# Side-chain changes in a minibinder against a Bacteroidota NUDIX protein

An arginine surrounded by glutamates marks the binding site on this target, a NUDIX domain-containing protein from Bacteroidota. The structures described here are models, and every binding outcome is a prediction drawn from a modelled interface rather than a measurement.

Target sequence: MGEIKIGVGTVIYQNGKMLLGYRLSKHGHGFWAFPGGHVEMGETPEEAAIRETLEETALTIRTVEKLSFTNDFYENGTQYITLFFKAISLTGEVENLEPEKCERWEWFSPDELPAPLFLPIRTLINEGYSF

Starting binder, 76 residues: SIKGFSPAKRRRQRRKIKKTVRRTTALQKEVTAEIKAGRASGDRTAKALKKEKDNLTFLRATNRAAKKLQKRYRAL

Here is the predicted structure of the unmutated complex.
Amino acid sequence: MGEIKIGVGTVIYQNGKMLLGYRLSKHGHGFWAFPGGHVEMGETPEEAAIRETLEETALTIRTVEKLSFTNDFYENGTQYITLFFKAISLTGEVENLEPEKCERWEWFSPDELPAPLFLPIRTLINEGYSF
Amino acid sequence: SIKGFSPAKRRRQRRKIKKTVRRTTALQKEVTAEIKAGRASGDRTAKALKKEKDNLTFLRATNRAAKKLQKRYRAL
Repeated sequence: MGEIKIGVGTVIYQNGKMLLGYRLSKHGHGFWAFPGGHVEMGETPEEAAIRETLEETALTIRTVEKLSFTNDFYENGTQYITLFFKAISLTGEVENLEPEKCERWEWFSPDELPAPLFLPIRTLINEGYSF
Repeated sequence: SIKGFSPAKRRRQRRKIKKTVRRTTALQKEVTAEIKAGRASGDRTAKALKKEKDNLTFLRATNRAAKKLQKRYRAL
């Protein structure tokens, strides 16, 4: 039946723009999202944020700051708690390392975010968060 | 997949990943042992303790990511 999943999303700024990718995965197919994924057994959310970013984009994050979290209910009965982080120290150049899961990565001004945004990001914005 | 990488770029990435796995494995063991033995950086301030935690977090995350990427390269 339904289950509760724990995910992370990492906000990455460079030159005043945020990194988002166009999702191809079943969950959130066709929506723009931050780098992210599930928290795995034996891993902290901070570790997951850094790990997922490296796995998906080749970017190396030294540290992250906690931002906020969302709790989202999907029509299929799945519930996600998403923990958001901000990348504080970043190196490398973006490479699309999982092209089967993400069509492309692009940099967007916070004032000109792409549509449609992945649900947890929309929830965060609707709850008053400002990027 | 990493299709579209040149053979030279694939070799460079495989070497980089292998080196990363080795280094982060060794370093996280050393840092973990030092913390367990009660031997921090010699500075017990909140800032110093946070720096140690952040370093271990980074090493563990990087090691896990590198191992996953290494698996992908072997499957190619």

That arginine, Arg51, lies on a target helix with Glu46, Glu47, Ile50, Leu54 and Glu55. Nearby are a strand (Thr60 to Thr63) and acidic loops (Glu40 to Glu43, Glu95 to Glu100). The starting binder engages this surface mainly through its second helix. Each design is compared with its parent, the best design up to that point.

## F5T/K68R

The F5T/K68R mutant should bind the target more avidly than its parent, the starting binder. On the second helix, Lys68 forms a salt bridge with target Glu40. Arg68 keeps it and adds one to Glu55, although it remains near the like charge of Arg51. In the binder's N-terminal loop, Thr5 grazes target Glu95 to Leu97, where Phe5 had no steady contact. Either change could contribute, and both are carried forward.

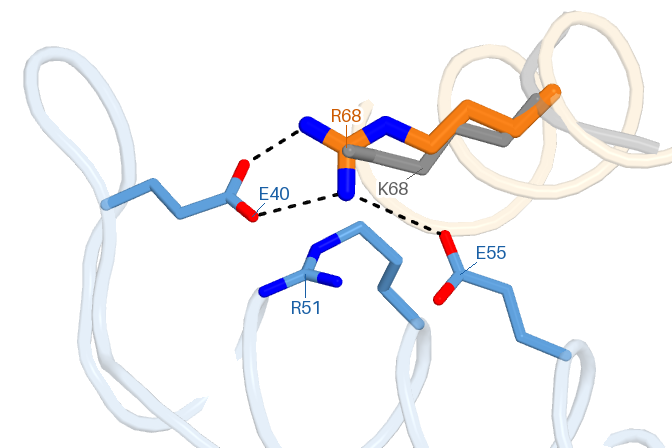
K68R beside target Glu40, Arg51 and Glu55, with the old side chain gray, the new one orange and target residues blue. Each close-up shows one of several predicted models, with close polar atoms joined by dashes; some don't hold up in repeat predictions, and the text doesn't count them.

## K16L/T57I

Introducing K16L/T57I gives a large improvement in predicted binding. On the first helix, Lys16 has no steady partner, whereas Leu16 rests against target Glu95. Ile57, on the second helix, covers target Glu46 and Glu47 as threonine did. Binder Gln13, Thr20 and Leu27 also gain contacts, with target Pro99, Ala58 and Thr60 respectively, while some N-terminal contacts lapse. Closer engagement of the first helix may explain the gain. This design becomes the parent.

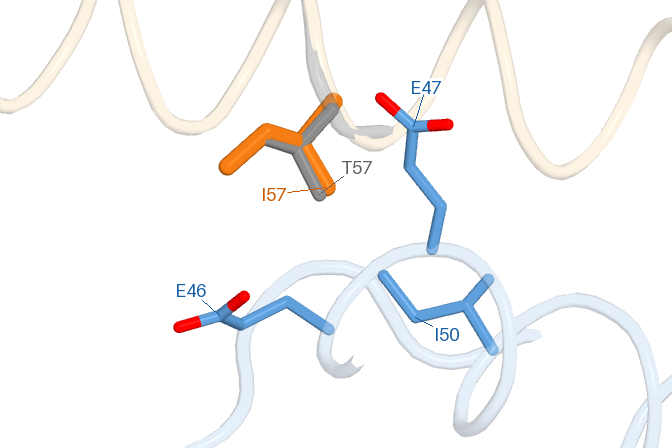
T57I beside target Glu46, Glu47 and Ile50.

## L27E/I57T

The binder bearing L27E/I57T is predicted to underperform the parent by a wide margin. Glu27 trades leucine's contact with target Thr60 for a salt bridge to Arg62, and Thr57 only brushes target Glu47. The binder shifts, and its Gln13, Leu16 and Thr20 lose their contacts with target Pro99, Glu95 and Ala58. The new charge pair apparently cannot make up for an unseated first helix. The parent stays.

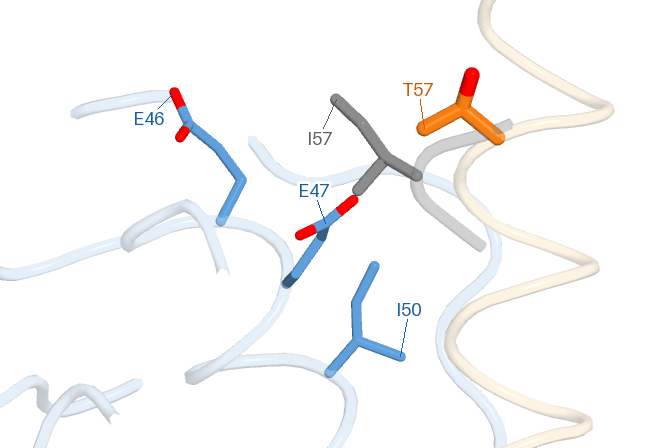
I57T beside target Glu46, Glu47 and Ile50.

## L27K/R68A

Against the parent, L27K/R68A is predicted to leave a much poorer binder. Lys27 finds no steady partner in place of target Thr60. Ala68 gives up arginine's salt bridges and scarcely reaches target Glu55. The pose shifts and the same first-helix contacts disappear. This suggests that position 27 favors a nonpolar side chain over either charge, though shortening residue 68 may also matter. Neither change is kept.

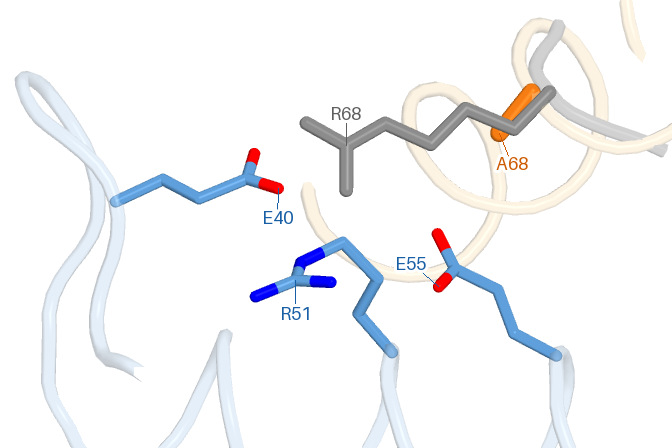
R68A beside target Glu40, Arg51 and Glu55.

## A65W/R72V

For predicted binding, A65W/R72V is strongly detrimental. The variant cannot be placed reliably on the target, so its contacts are unknown. In the parent, Ala65 sits against target Arg51, Leu54 and Glu55, where tryptophan probably lacks room. Valine, in turn, cannot reproduce the hydrogen bond from Arg72 to the target's Leu97 backbone or its salt bridge to Glu100. The parent is retained.

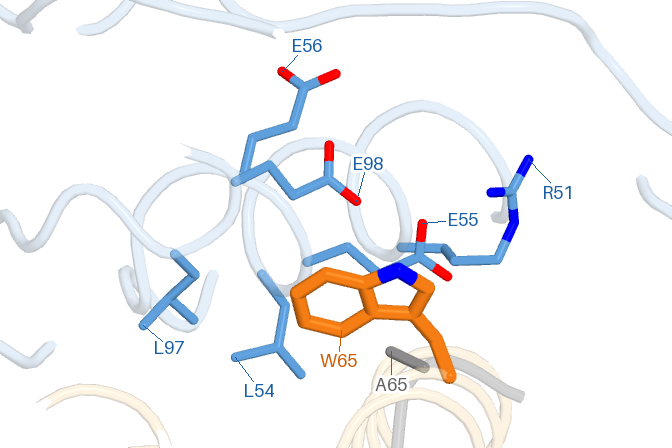
A65W laid onto the parent's pose, with target Arg51, Leu54, Glu55, Glu56, Leu97 and Glu98.

## L16W/A65P

The L16W/A65P mutant should bind far less avidly than the parent. Trp16 lies against target Thr91 and Gly92 instead of Glu95, and Pro65 retains only target Leu54 among alanine's partners. The binder moves, losing first-helix contacts with target Pro99, Ala58 and Thr60. Proline may distort the second helix, since it lacks a backbone amide hydrogen, and tryptophan's bulk may displace the first. Both are dropped.

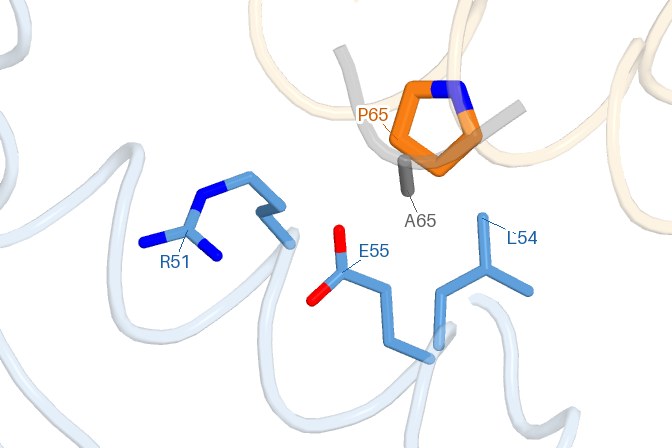
A65P beside target Arg51, Leu54 and Glu55.

## I2L/F58L

Introducing I2L/F58L produces no appreciable shift in predicted binding. Loop residue 2 skims target Glu100 as either isomer. On the second helix, Phe58 spans target Thr60, Ile61 and Arg62, while Leu58 reaches only Arg62, and binder Val31 loses its own contact with that arginine. Full coverage of the strand thus seems dispensable. The parent is unchanged.

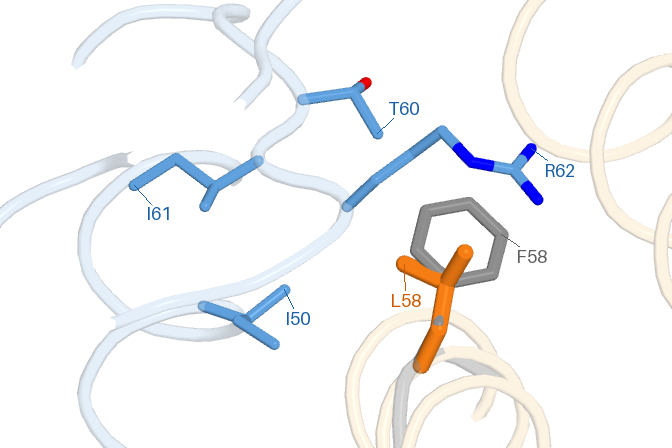
F58L beside target Ile50, Thr60, Ile61 and Arg62.

## R60Q/R72M

The binder bearing R60Q/R72M is expected to fall far short of the parent. No dependable pose emerges. In the parent, Arg60 pairs with target Glu47 and Arg72 with Glu100, so the changes remove positive charge facing acidic parts of the site. Both designs lacking Arg72 lose a defined pose, which points to that residue without isolating it. The variant is set aside.

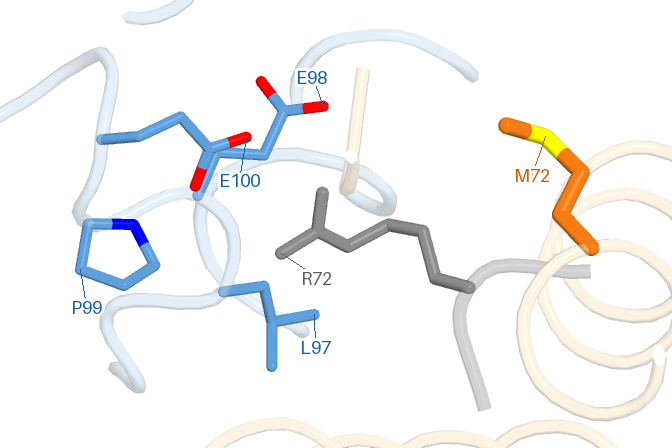
R72M with target Leu97, Glu98, Pro99 and Glu100.

## A61R/R68Y

Relative to the parent, A61R/R68Y is predicted to make a far poorer binder. Ala61 nestles against target Glu47 and Ile50. Arg61 instead forms salt bridges with Glu43 and Glu47 and approaches the like-charged Arg51. Tyr68 replaces arginine's salt bridges with a hydrogen bond to target Glu98. Binder Ile57, Arg60 and Arg64 each lose some packing, suggesting that a long residue at 61 crowds its neighbors. Neither change is adopted.

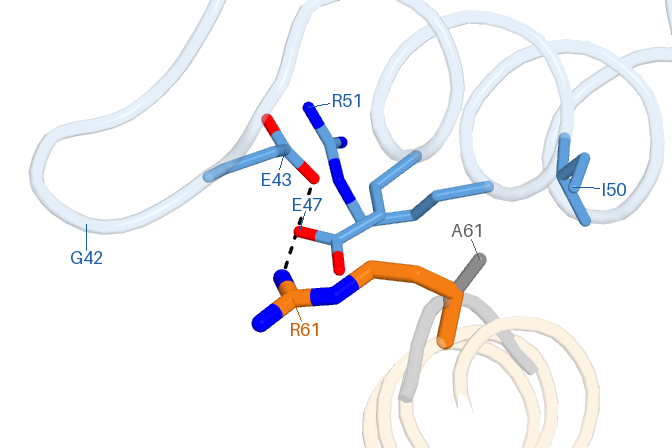
A61R beside target Gly42, Glu43, Glu47, Ile50 and Arg51.

## I57T/F58Y

As far as predicted binding goes, I57T/F58Y is neutral. Thr57 keeps isoleucine's contacts with target Glu46 and Glu47, and Tyr58 covers Thr60 to Arg62 as phenylalanine does. Tolerance of threonine here suggests that K16L drove the gain of K16L/T57I, and L27E the loss of L27E/I57T, although tyrosine could mask a cost. The parent stands.

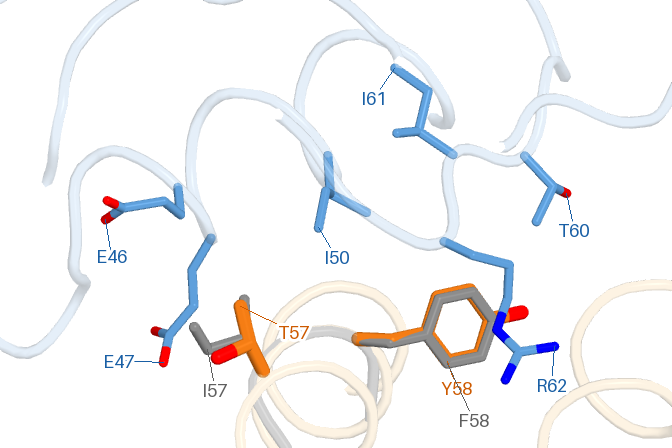
F58Y and I57T beside target Glu46, Glu47, Ile50, Thr60, Ile61 and Arg62.

## Q13L/R23V

The Q13L/R23V mutant should bind about as well as the parent. Gln13 hydrogen-bonds to the backbone of target Asn96 and Leu97 and touches Pro99. Leu13 cannot make those bonds, but its nonpolar contact with Leu97 and Pro99 may compensate. Also on the first helix, Val23 loses only the glancing contacts of Arg23 around target Thr60 and Thr91. The changes are not carried forward.

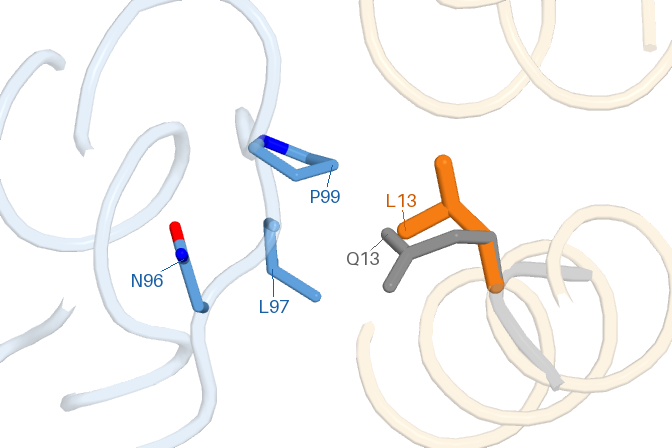
Q13L beside target Asn96, Leu97 and Pro99.

## R60Y/R68H

With R60Y/R68H comes no real shift in predicted binding. Tyr60 still lies against target Glu47, without the salt bridge. His68 loses arginine's salt bridges but stays against target Arg51 and hydrogen-bonds to Glu55, no longer setting a full positive charge beside Arg51. Maintaining contact may matter more than charge at these positions. The parent is kept.

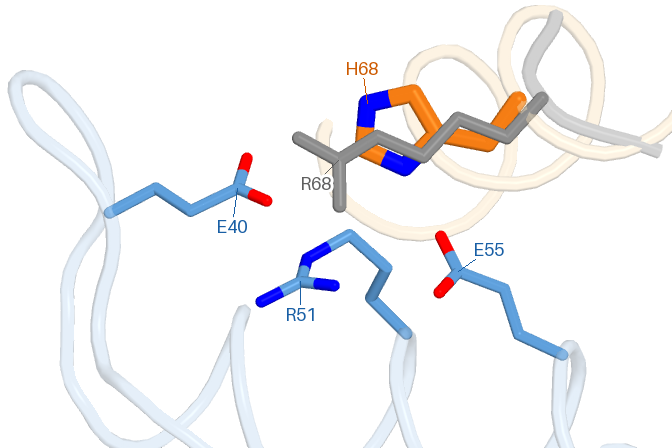
R68H beside target Glu40, Arg51 and Glu55.

## I2H/D54S

The binder bearing I2H/D54S is predicted to perform like the parent. His2 loses isoleucine's faint contact with target Glu100. On the second helix, Ser54 hydrogen-bonds to target Thr63, which Asp54 simply rests against. Both positions appear peripheral, and the parent remains.

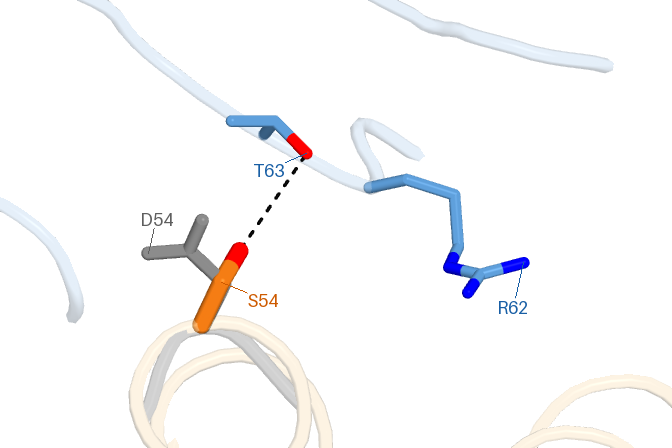
D54S beside target Arg62 and Thr63.

## S1I/A61K

Against the parent, S1I/A61K is predicted to give a much weaker binder. Ile1 grazes target Glu100, where serine had no steady contact. Lys61 gives up alanine's contact with target Ile50 and forms salt bridges to Glu43 and Glu47. As with Arg61, binder Ile57 loses target Glu46 and binder Arg60 no longer rests on Glu47, so crowding is again the likely cause. Both changes are discarded.

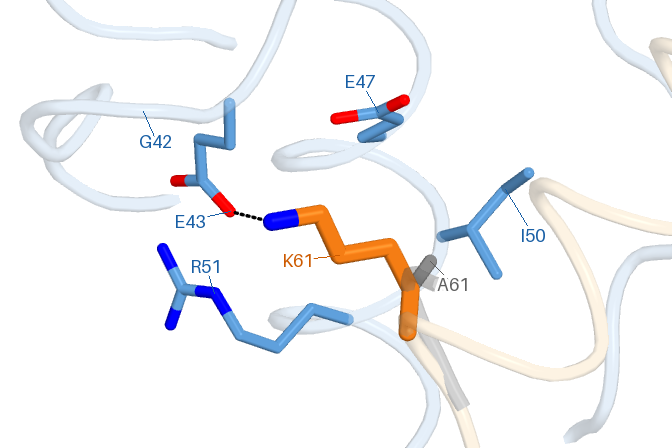
A61K beside target Gly42, Glu43, Glu47, Ile50 and Arg51.

## R60N/R68K

In terms of predicted binding, R60N/R68K is neutral. Asn60 replaces the salt bridge to target Glu47 with a hydrogen bond. Lys68 keeps the bridge to target Glu40 but not to Glu55. This cautions against crediting the gain of F5T/K68R to arginine alone, and suggests that R60Q/R72M suffered chiefly from the change at 72. The parent stays.

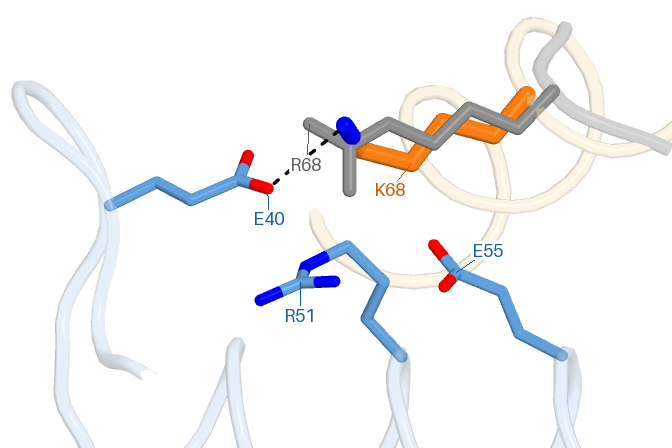
R68K beside target Glu40, Arg51 and Glu55.

## N55D/A61K

The N55D/A61K mutant should bind much less avidly than the parent. Asp55 turns asparagine's hydrogen bond with target Arg62 into a salt bridge, and Lys61 pairs with target Glu43. Yet binder Ile57 and Arg60 again lose packing against target Glu46 and Glu47. The recurrence with different accompanying changes implicates the long side chain at 61. Neither change is retained.

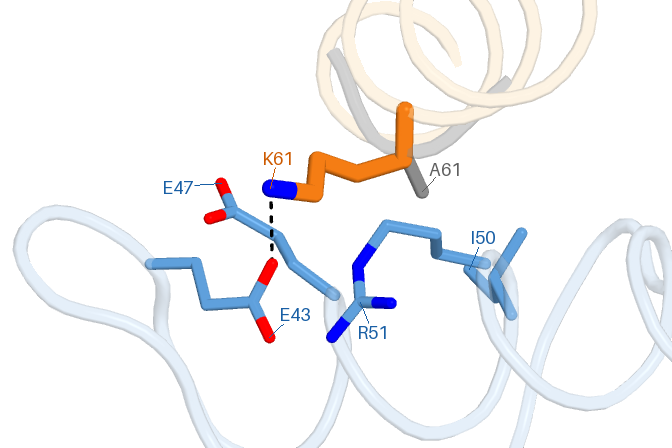
A61K beside target Glu43, Glu47, Ile50 and Arg51.

## Q13F/L16K

Introducing Q13F/L16K brings a steep decline in predicted binding. Phe13 touches target Leu97 but lacks glutamine's backbone hydrogen bonds and its contact with Pro99. Lys16 loses target Glu95 despite the opposite charge. The pose shifts, and binder Thr20, Leu27 and Val31 leave target Ala58, Thr60 and Arg62. This fits a role for Leu16 in seating the first helix, though phenylalanine may contribute to the loss. The parent is retained.

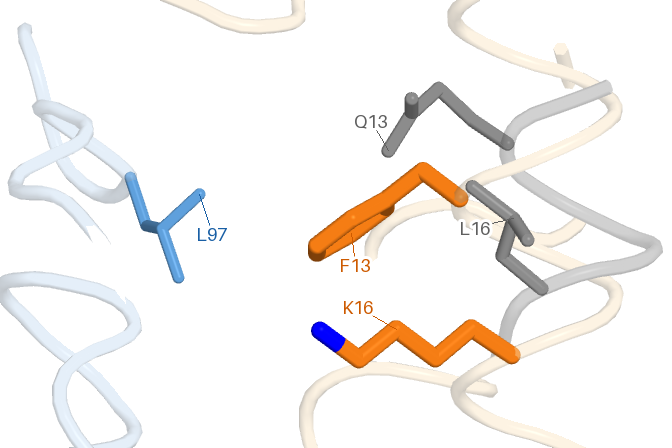
Q13F and L16K near target Leu97, with the old binder laid onto the new pose.

## R60K/R64N

The binder bearing R60K/R64N is expected to match the parent. Lys60 preserves the salt bridge to target Glu47 and adds a hydrogen bond to the Gly42 backbone. Asn64 stays against target Arg51 but loses arginine's bridges to Glu40 and Glu43. Relief of repulsion from Arg51 may offset that loss. The parent is unchanged.

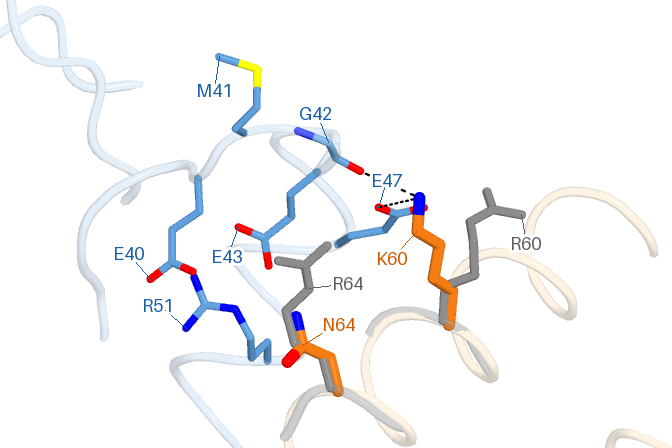
R64N and R60K beside target Glu40 to Glu43, Glu47 and Arg51.

## What the predictions favor

The best design carries F5T/K16L/T57I/K68R. It is predicted to bind far better than the starting binder, with a confidently modelled interface.

Final sequence: SIKGTSPAKRRRQRRLIKKTVRRTTALQKEVTAEIKAGRASGDRTAKALKKEKDNLIFLRATNRAAKRLQKRYRAL

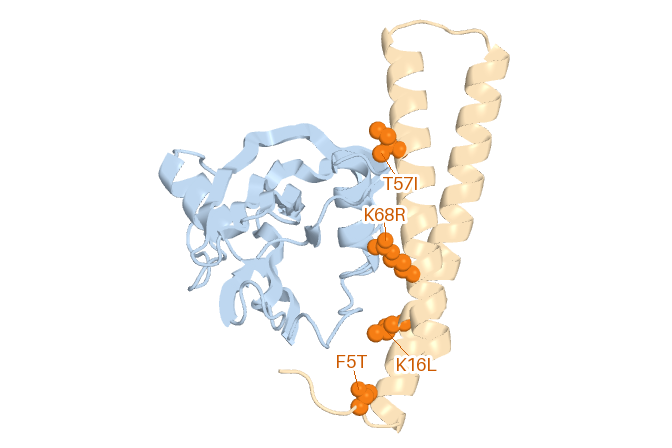
The final complex, with the target pale blue, the binder pale orange and side chains that differ from the start as orange spheres.

The predictions favor a binder that seats both helices, although paired changes make each single-residue preference an inference. On the first helix, they favor leucine at 16 against target Glu95 and at 27 against target Thr60, with glutamine or leucine at 13 near target Pro99. On the second, they favor alanine at 61 and 65, where the binder lies close to the target's Ile50, Arg51 and Leu54, and arginine at 72 to engage the target's Leu97 backbone and Glu100.

Other positions are more permissive. Binder residue 57 accepts isoleucine or threonine, and 58 accepts an aromatic residue or leucine. Positions 60, 64 and 68 tolerate some neutral polar side chains that maintain contact with target Glu47, Arg51 or Glu55.

The models disfavor charge at binder position 27, lysine or tryptophan at 16, long basic side chains at 61, tryptophan or proline at 65, and loss of Arg72. Even on this acidic surface, designs that add a salt bridge at the expense of close packing are predicted to bind worse.